The site on this CENP-V/GFA domain-containing protein from Pseudomonadota poses a problem of mixed chemistry. Its strands and loops place aliphatic and aromatic side chains among charged and polar groups, so a binder has to cover nonpolar surface without stranding groups that water would otherwise satisfy.

Target sequence: MPKIKGSCLCGEVTYYSTAEEPTMTAVCHCPDCQKQSGSAFSTNVLVPISSVVFEGDCRKQYVVKGASGEDVTRNFCGNCGSPLTTELPAFNDLAAVKAGTMVDSSWVKPDIQIWCDNTKPWSKIDEDIKSAGANPG

Starting design, a helical minibinder of 81 residues: GYPVGMNEDEAQMMLDMIMIMSRRFLRLLKRKARYDGYSDEEFAAGLAEIRAETAAYLKDYGLAEAAPEHERLVARVLAEQ

Predicted complex (target, then binder):
Amino acid sequence: MPKIKGSCLCGEVTYYSTAEEPTMTAVCHCPDCQKQSGSAFSTNVLVPISSVVFEGDCRKQYVVKGASGEDVTRNFCGNCGSPLTTELPAFNDLAAVKAGTMVDSSWVKPDIQIWCDNTKPWSKIDEDIKSAGANPG
Amino acid sequence: GYPVGMNEDEAQMMLDMIMIMSRRFLRLLKRKARYDGYSDEEFAAGLAEIRAETAAYLKDYGLAEAAPEHERLVARVLAEQ
Repeated sequence: MPKIKGSCLCGEVTYYSTAEEPTMTAVCHCPDCQKQSGSAFSTNVLVPISSVVFEGDCRKQYVVKGASGEDVTRNFCGNCGSPLTTELPAFNDLAAVKAGTMVDSSWVKPDIQIWCDNTKPWSKIDEDIKSAGANPG
Repeated sequence: GYPVGMNEDEAQMMLDMIMIMSRRFLRLLKRKARYDGYSDEEFAAGLAEIRAETAAYLKDYGLAEAAPEHERLVARVLAEQ
């Protein structure tokens, strides 16, 4: 049974990863993650793009250019809107699985939180997670 | 120098992420070598691949000066039980 698997809110799209464990895990506070999730951050389980298998007929993709000119592809359910993964080919061909859509995310322990200069005052920050992109030193 | 559009904070964030990924690859190599019974040559080849990939990422992001830090990471992971 894949450790990394999940579904959208309505259940019409499911996914799993063939990776036995994540390449890394990260909490992201960037504006795009905030808008995509509707939250102050997203919690991402990163696995190779090629390891992710989707099932179901209503998966949609939203593709934009990233800061360095590479494509960033966001997979979501076209029926219910749940964001499922973000594909980052310019970052070691990794996909960020949205931990909130996983069947079991209780084992997730984020390695790092990034874009911390963009945290929101109404959302409590887990200060035990290593921060990057927030402080000069 | 840093890639175009990357400031010092972003460079440190990228370095931290590269080191985290490398640590996980190294630990995976050790577990696979134990489970599959790698020869010394097979283990050395896997380690060389991780070193080469990490060096390439460091170079691409203008972080080649972090190579000694990566070698210290390798040593720490190899020493783990």

All structures here are computed, and every verdict on binding describes the quality of a predicted interface, untested by experiment. Edits always refer to the binder, and each variant is built on and compared with the running best.

## Variant 1: position 60

With p.Asp60Lys in helix 2, the modelled interaction stays about the same. The edit reverses a charge, but neither version docks in a reliable orientation, so no contacts can be assigned. The starting design remains the running best.

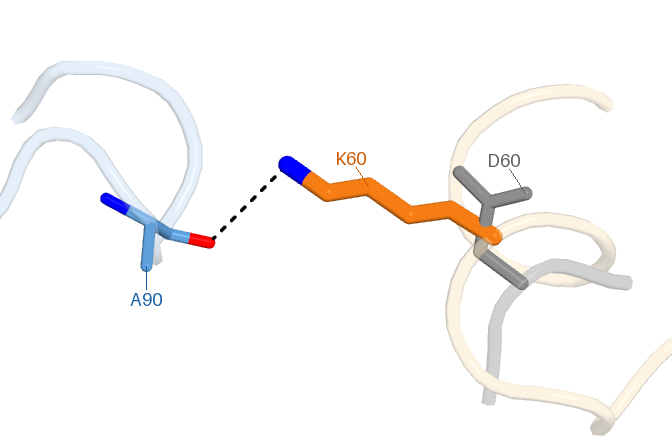
The p.Asp60Lys edit beside target Ala90, with the old side chain gray, the new one orange and the target blue. In every panel, a dashed line is a polar contact in that particular model; the text counts only contacts that most of the models share.

## Variant 2: positions 20 and 24

Pairing p.Ile20Val with p.Arg24Leu in helix 1 weakens the modelled interaction. One edit trims a nonpolar side chain and the other replaces a charge with hydrocarbon. The binder's placement is uncertain before and after, so the cause is unknown.

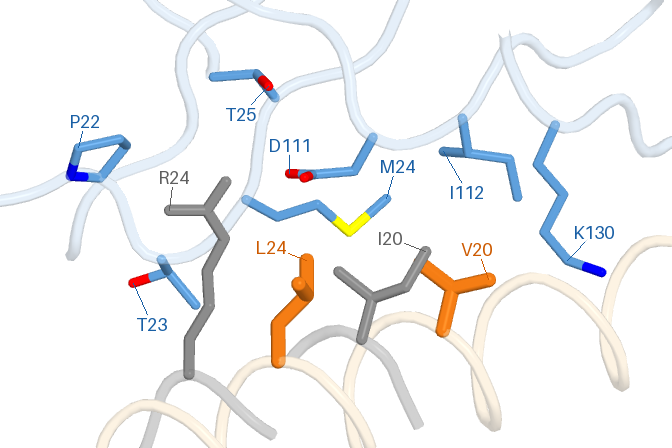
The p.Ile20Val and p.Arg24Leu edits among target residues including Thr23, Met24, Asp111 and Ile112.

## Variant 3: positions 21 and 24

The edits p.Met21Leu and p.Arg24Ile give a weaker modelled interaction. Both put branched aliphatic groups in place of long, flexible side chains on helix 1. Without a trustworthy pose, there are no contacts to explain the decline.

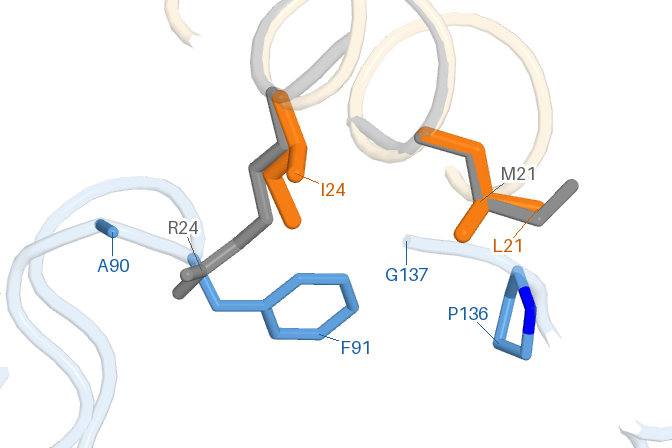
The p.Met21Leu and p.Arg24Ile edits near target Ala90, Phe91, Pro136 and Gly137, with the old binder overlaid on the new pose.

## Variant 4: positions 20 and 24

When p.Ile20Met accompanies p.Arg24Met, the modelled interaction gets weaker. Methionine can adapt to uneven nonpolar surfaces, but that flexibility yields no well-defined complex here.

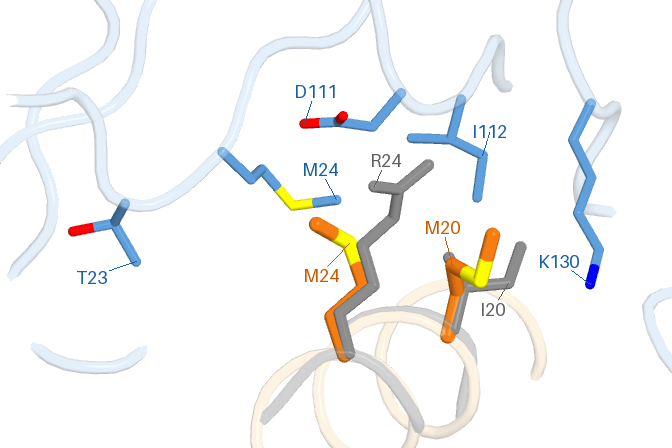
The p.Ile20Met and p.Arg24Met edits near target Met24, Asp111 and Ile112, with the old binder overlaid on the new pose.

## Variant 5: position 20

On its own, p.Ile20Lys weakens the modelled interaction. This suggests that the position suits a nonpolar side chain better than a positive charge, although the docking is too uncertain to show why.

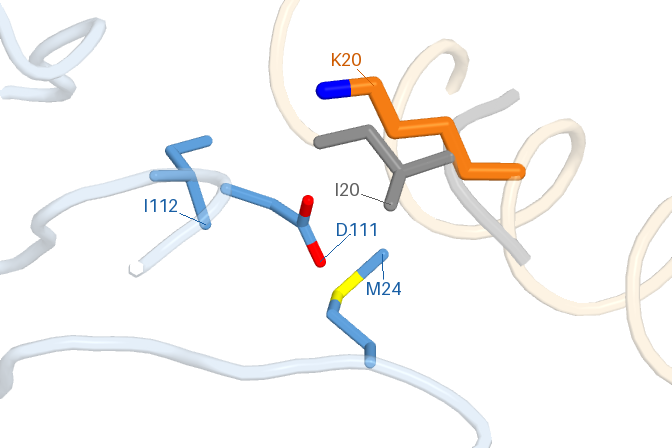
The p.Ile20Lys edit with target Met24, Asp111 and Ile112.

## Variant 6: positions 20 and 31

Combining p.Ile20Asn and p.Arg31His leaves the modelled interaction weaker. Helix 1 trades a hydrocarbon for a small amide, and a positive charge for a mostly neutral ring. The pose remains unresolved, and the two effects cannot be separated.

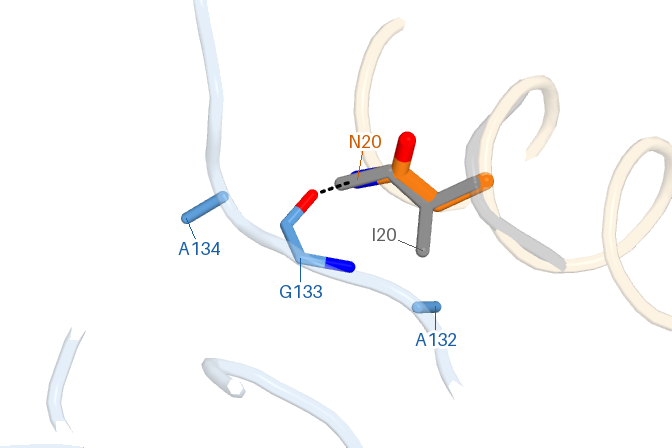
The p.Ile20Asn edit near target Ala132, Gly133 and Ala134, with the old binder overlaid on the new pose.

## Variant 7: positions 20 and 23

With p.Ile20Gln and p.Arg23Met, the modelled interaction again weakens. No dependable contacts emerge. Losing binder Ile20 is a plausible cost, given the earlier edits there, but losing the charge of Arg23 could also matter. The starting design is still the running best.

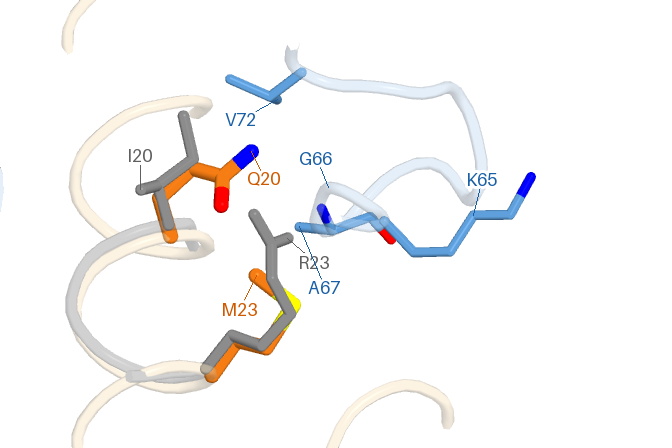
The p.Ile20Gln and p.Arg23Met edits near target Lys65, Gly66, Ala67 and Val72, with the old binder overlaid on the new pose.

## Variant 8: positions 9 and 25

Together, p.Asp9Ser and p.Phe25Lys in helix 1 make the modelled interaction far stronger. The previously unsettled binder now takes a defined pose, in which its Ser9 hydrogen-bonds to the backbone of target Ala134 and its Lys25 grazes target Thr23. A small neutral hydroxyl may suit that loop better than a carboxylate, and lysine may tolerate a partly exposed position better than phenylalanine. Neither edit is tested alone, and both carry forward.

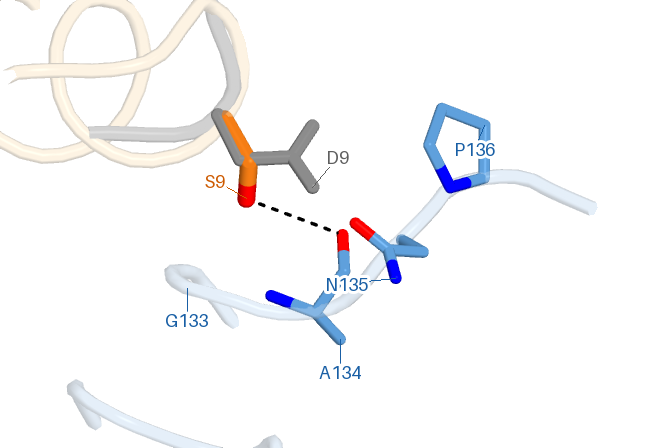
The p.Asp9Ser edit with target Gly133, Ala134, Asn135 and Pro136.

## Variant 9: position 57

The helix 2 edit p.Tyr57Met strengthens the modelled interaction. Both side chains rest against target Asn92, but the variant adds a hydrogen bond from binder Glu53 to that asparagine and brings binder Tyr61 against target Phe91. The slimmer methionine may let the helix settle more closely on this loop. It joins the running best.

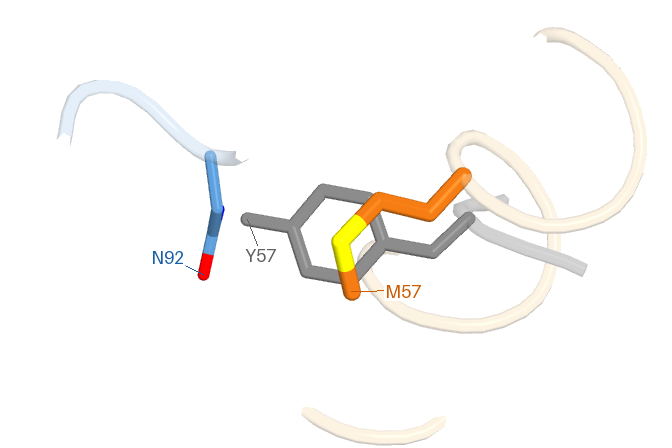
The p.Tyr57Met edit beside target Asn92.

## Variant 10: positions 20 and 53

Introducing p.Ile20Trp with p.Glu53Gln makes the modelled interaction far weaker. In the running best, binder Ile20 nestles against target Met24, Asp111 and Ile112, while binder Glu53 touches and hydrogen-bonds to target Asn92. The variant no longer docks reliably. A bulky indole may not fit where isoleucine does, though the edit at 53 could share the blame. Neither is kept.

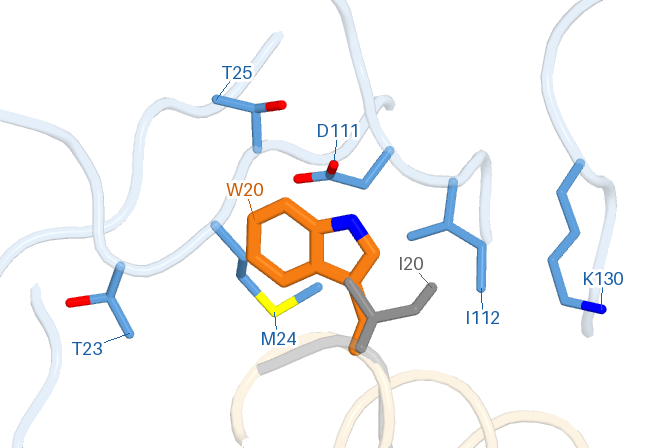
The p.Ile20Trp edit near target Met24, Asp111 and Ile112, with the variant overlaid on the earlier design's pose.

## Variant 11: position 24

After p.Arg24Asn, the modelled interaction gets stronger. Binder Arg24 hydrogen-bonds to the backbone of target Pro22 and Thr23, lies against Met24 and Asp111, and forms a salt bridge with the latter. The shorter asparagine hydrogen-bonds to the Thr23 backbone and to Asp111, while binder Arg23 takes over the salt bridge. Dividing the work this way may fit the space better, even though position 24 itself touches less. Asn24 carries forward.

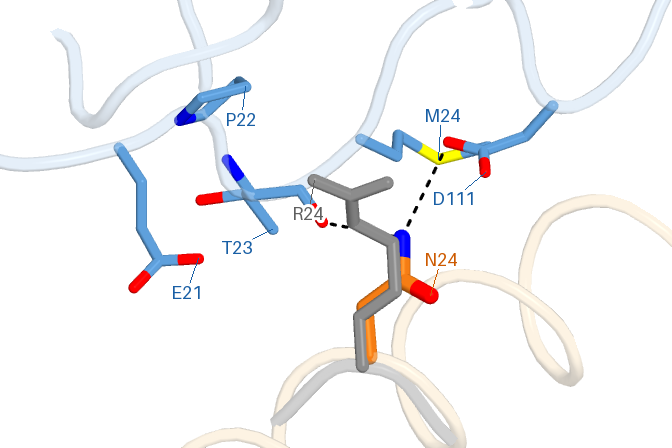
The p.Arg24Asn edit with target Glu21, Pro22, Thr23, Met24 and Asp111.

## Variant 12: position 60

On this background, p.Asp60Lys leaves the modelled interaction essentially unchanged. Binder Asp60 has no lasting partner, whereas lysine hydrogen-bonds to the backbone of target Ala90. Meanwhile, a hydrogen bond between binder Lys25 and target Asn92 disappears, perhaps offsetting the gain. The running best keeps Asp60.

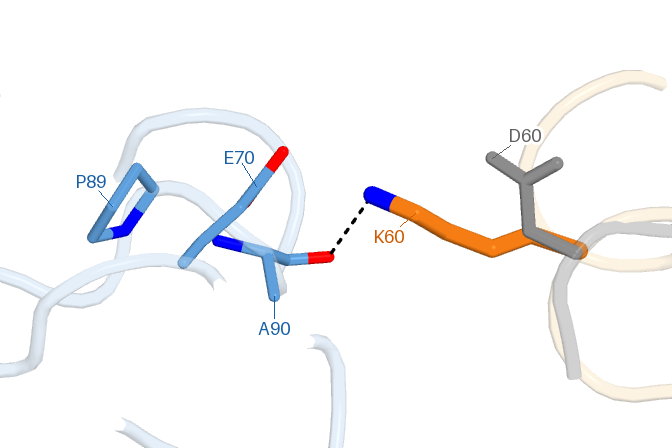
The p.Asp60Lys edit with target Glu70, Pro89 and Ala90.

## Variant 13: positions 4 and 60

Joining p.Val4Phe to p.Asp60Lys produces a stronger modelled interaction. Neither old side chain steadily engages the target. Now Phe4, in a binder loop, lies against target Ala67 and Ser68, while binder Lys60 forms a salt bridge with target Glu70, touches Ala90 and hydrogen-bonds to its backbone. Binder Met21 also gains contact with target Phe91, although binder Lys25 again loses its bond to Asn92.

Because the lysine alone makes little difference, the longer reach of phenylalanine appears to matter, either by itself or in cooperation with Lys60. Both edits enter the running best.

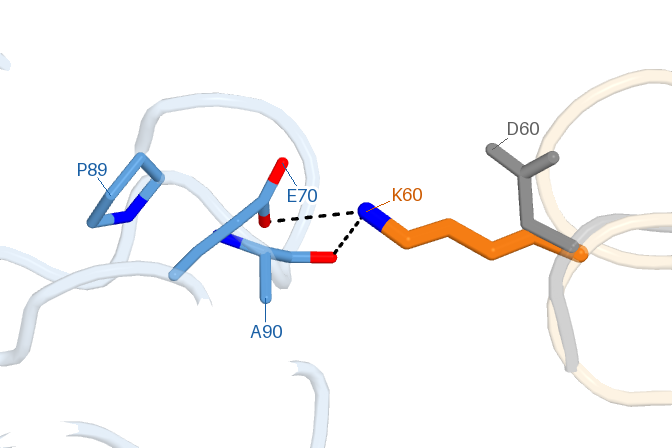
The p.Asp60Lys edit in this variant, beside target Glu70, Pro89 and Ala90.

## Variant 14: positions 28 and 61

Under p.Leu28Phe and p.Tyr61Phe, the modelled interaction holds roughly level. On helix 1, Phe28 leans on target Glu21, which leucine only brushes. On helix 2, removing the tyrosine hydroxyl costs a hydrogen bond to the backbone of target Ala90 and leaves a glancing contact. The effects may cancel, and neither edit is retained.

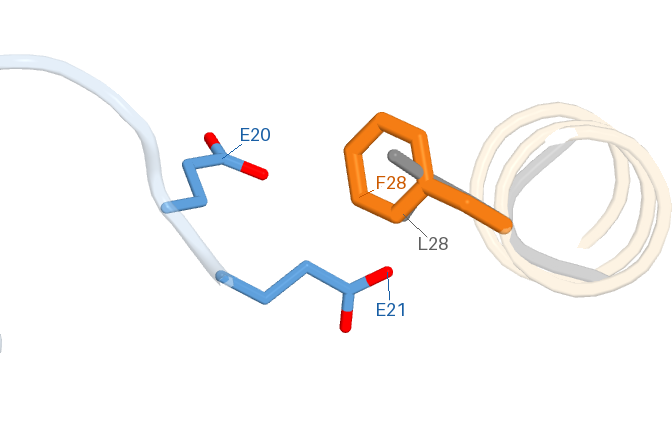
The p.Leu28Phe edit with target Glu20 and Glu21.

## Variant 15: positions 57 and 74

The pair p.Met57Leu and p.Val74Ile makes little difference to the modelled interaction. Binder Met57 now touches target Phe91 and Asn92, while leucine reaches only Asn92. Position 74, in helix 3, has no persistent target contact with either side chain. The running best stands.

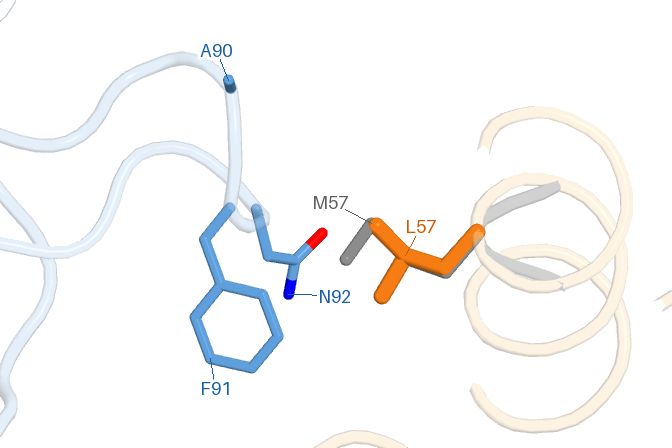
The p.Met57Leu edit with target Ala90, Phe91 and Asn92.

## Variant 16: position 57

With p.Met57His, the modelled interaction becomes weaker. Histidine meets target Phe91 and Asn92 just as methionine does, but binder Met13 loses contact with target Gly133. Since tyrosine also fares worse than methionine here, a rigid ring may seat the binder less well than an aliphatic chain. Met57 stays.

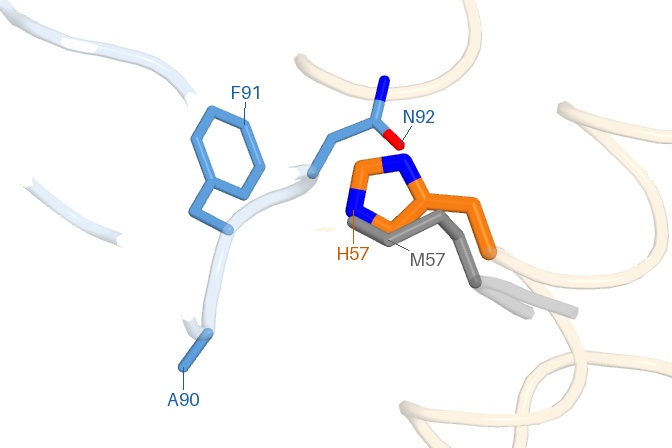
The p.Met57His edit with target Ala90, Phe91 and Asn92.

## Variant 17: position 31

The helix 1 edit p.Arg31Lys yields a comparable modelled interaction. Either side chain forms a salt bridge with target Glu21, suggesting that the positive charge matters more than the group carrying it. The running best retains arginine.

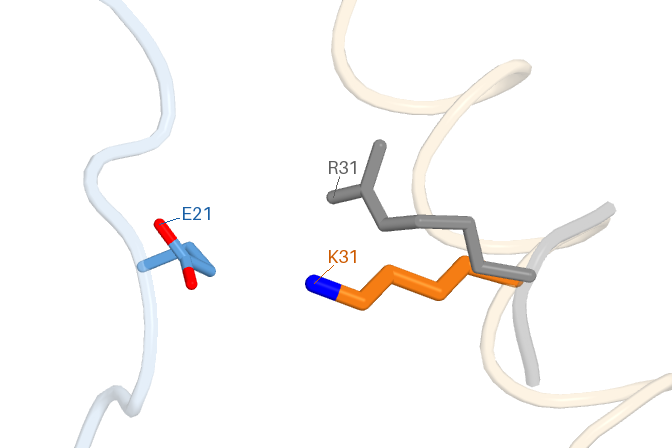
The p.Arg31Lys edit beside target Glu21.

## Variant 18: position 13

Making p.Met13Tyr in helix 1 weakens the modelled interaction. Methionine fits against target Ile114, Trp115, Ala132 and Gly133, and tyrosine keeps all but Gly133. Binder Asp16 also shifts its packing from target Lys130 to Ala132. The stiff ring probably follows this surface less closely, and the edit is dropped.

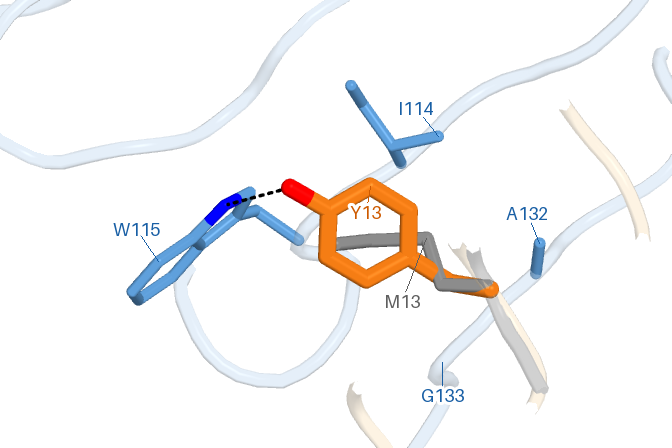
The p.Met13Tyr edit with target Ile114, Trp115, Ala132 and Gly133.

## Variant 19: position 57

Taken alone, p.Met57Leu leaves the modelled interaction about where it is. Leucine again keeps the contact with target Asn92 and gives up Phe91, which implies that this position need not reach the aromatic ring. The running best is unchanged.

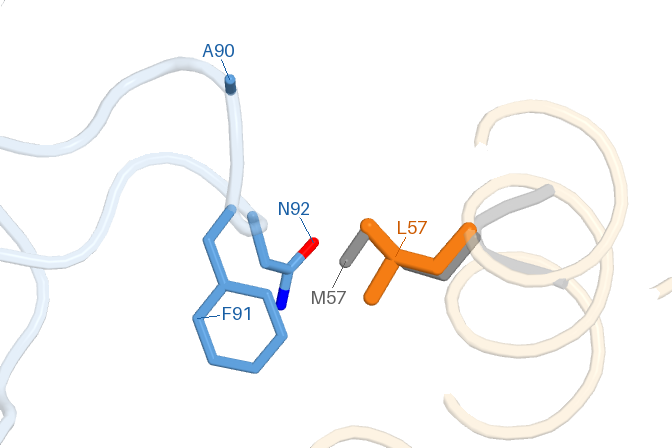
The lone p.Met57Leu edit beside target Ala90, Phe91 and Asn92.

## The resulting design

The best design overall is variant 13, whose modelled interaction is far stronger than that of the starting design and whose interface is confidently predicted. It carries p.Val4Phe, p.Asp9Ser, p.Arg24Asn, p.Phe25Lys, p.Tyr57Met and p.Asp60Lys.

Final sequence: GYPFGMNESEAQMMLDMIMIMSRNKLRLLKRKARYDGYSDEEFAAGLAEIRAETAAMLKKYGLAEAAPEHERLVARVLAEQ

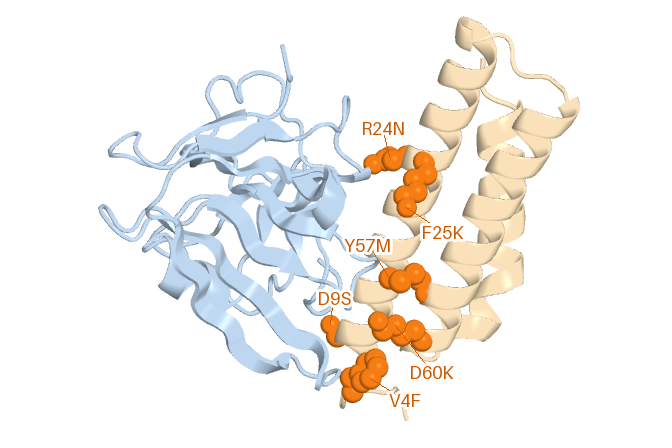
The whole final complex, with the target pale blue, the binder pale orange and side chains that differ from the start as orange spheres.

## What this target wants

The predictions favor a nonpolar, largely flexible face on helix 1. Binder Met13, Met14, Met17, Ile20 and Met21 together cover target Met24, Phe91, Ile112, Ile114 and Trp115. Beyond this core, they favor methionine or leucine at binder position 57 against target Asn92, and phenylalanine at position 4 against target Ala67 and Ser68, tested only alongside Lys60.

Around that surface, the favored design matches charges: binder Asp16 with target Lys130, Arg23 with target Asp111, arginine or lysine at 31 with target Glu21, and Lys60 with target Glu70. Binder position 24 does best with a short amide that bonds to target Asp111 and the Thr23 backbone, while binder Lys60 and Tyr61 bond to the backbone of target Ala90. Binder Ser9 and Lys25 are worth keeping together, since a defined pose first appears with that pair.

The predictions disfavor tyrosine at binder position 13, and tyrosine or histidine at 57. Every variant that replaces Ile20 or puts a nonpolar residue at 24 also has a weaker modelled interaction. Those last cautions are less certain, because all but p.Ile20Lys come from paired edits, and most arise before the binder has a reliable pose.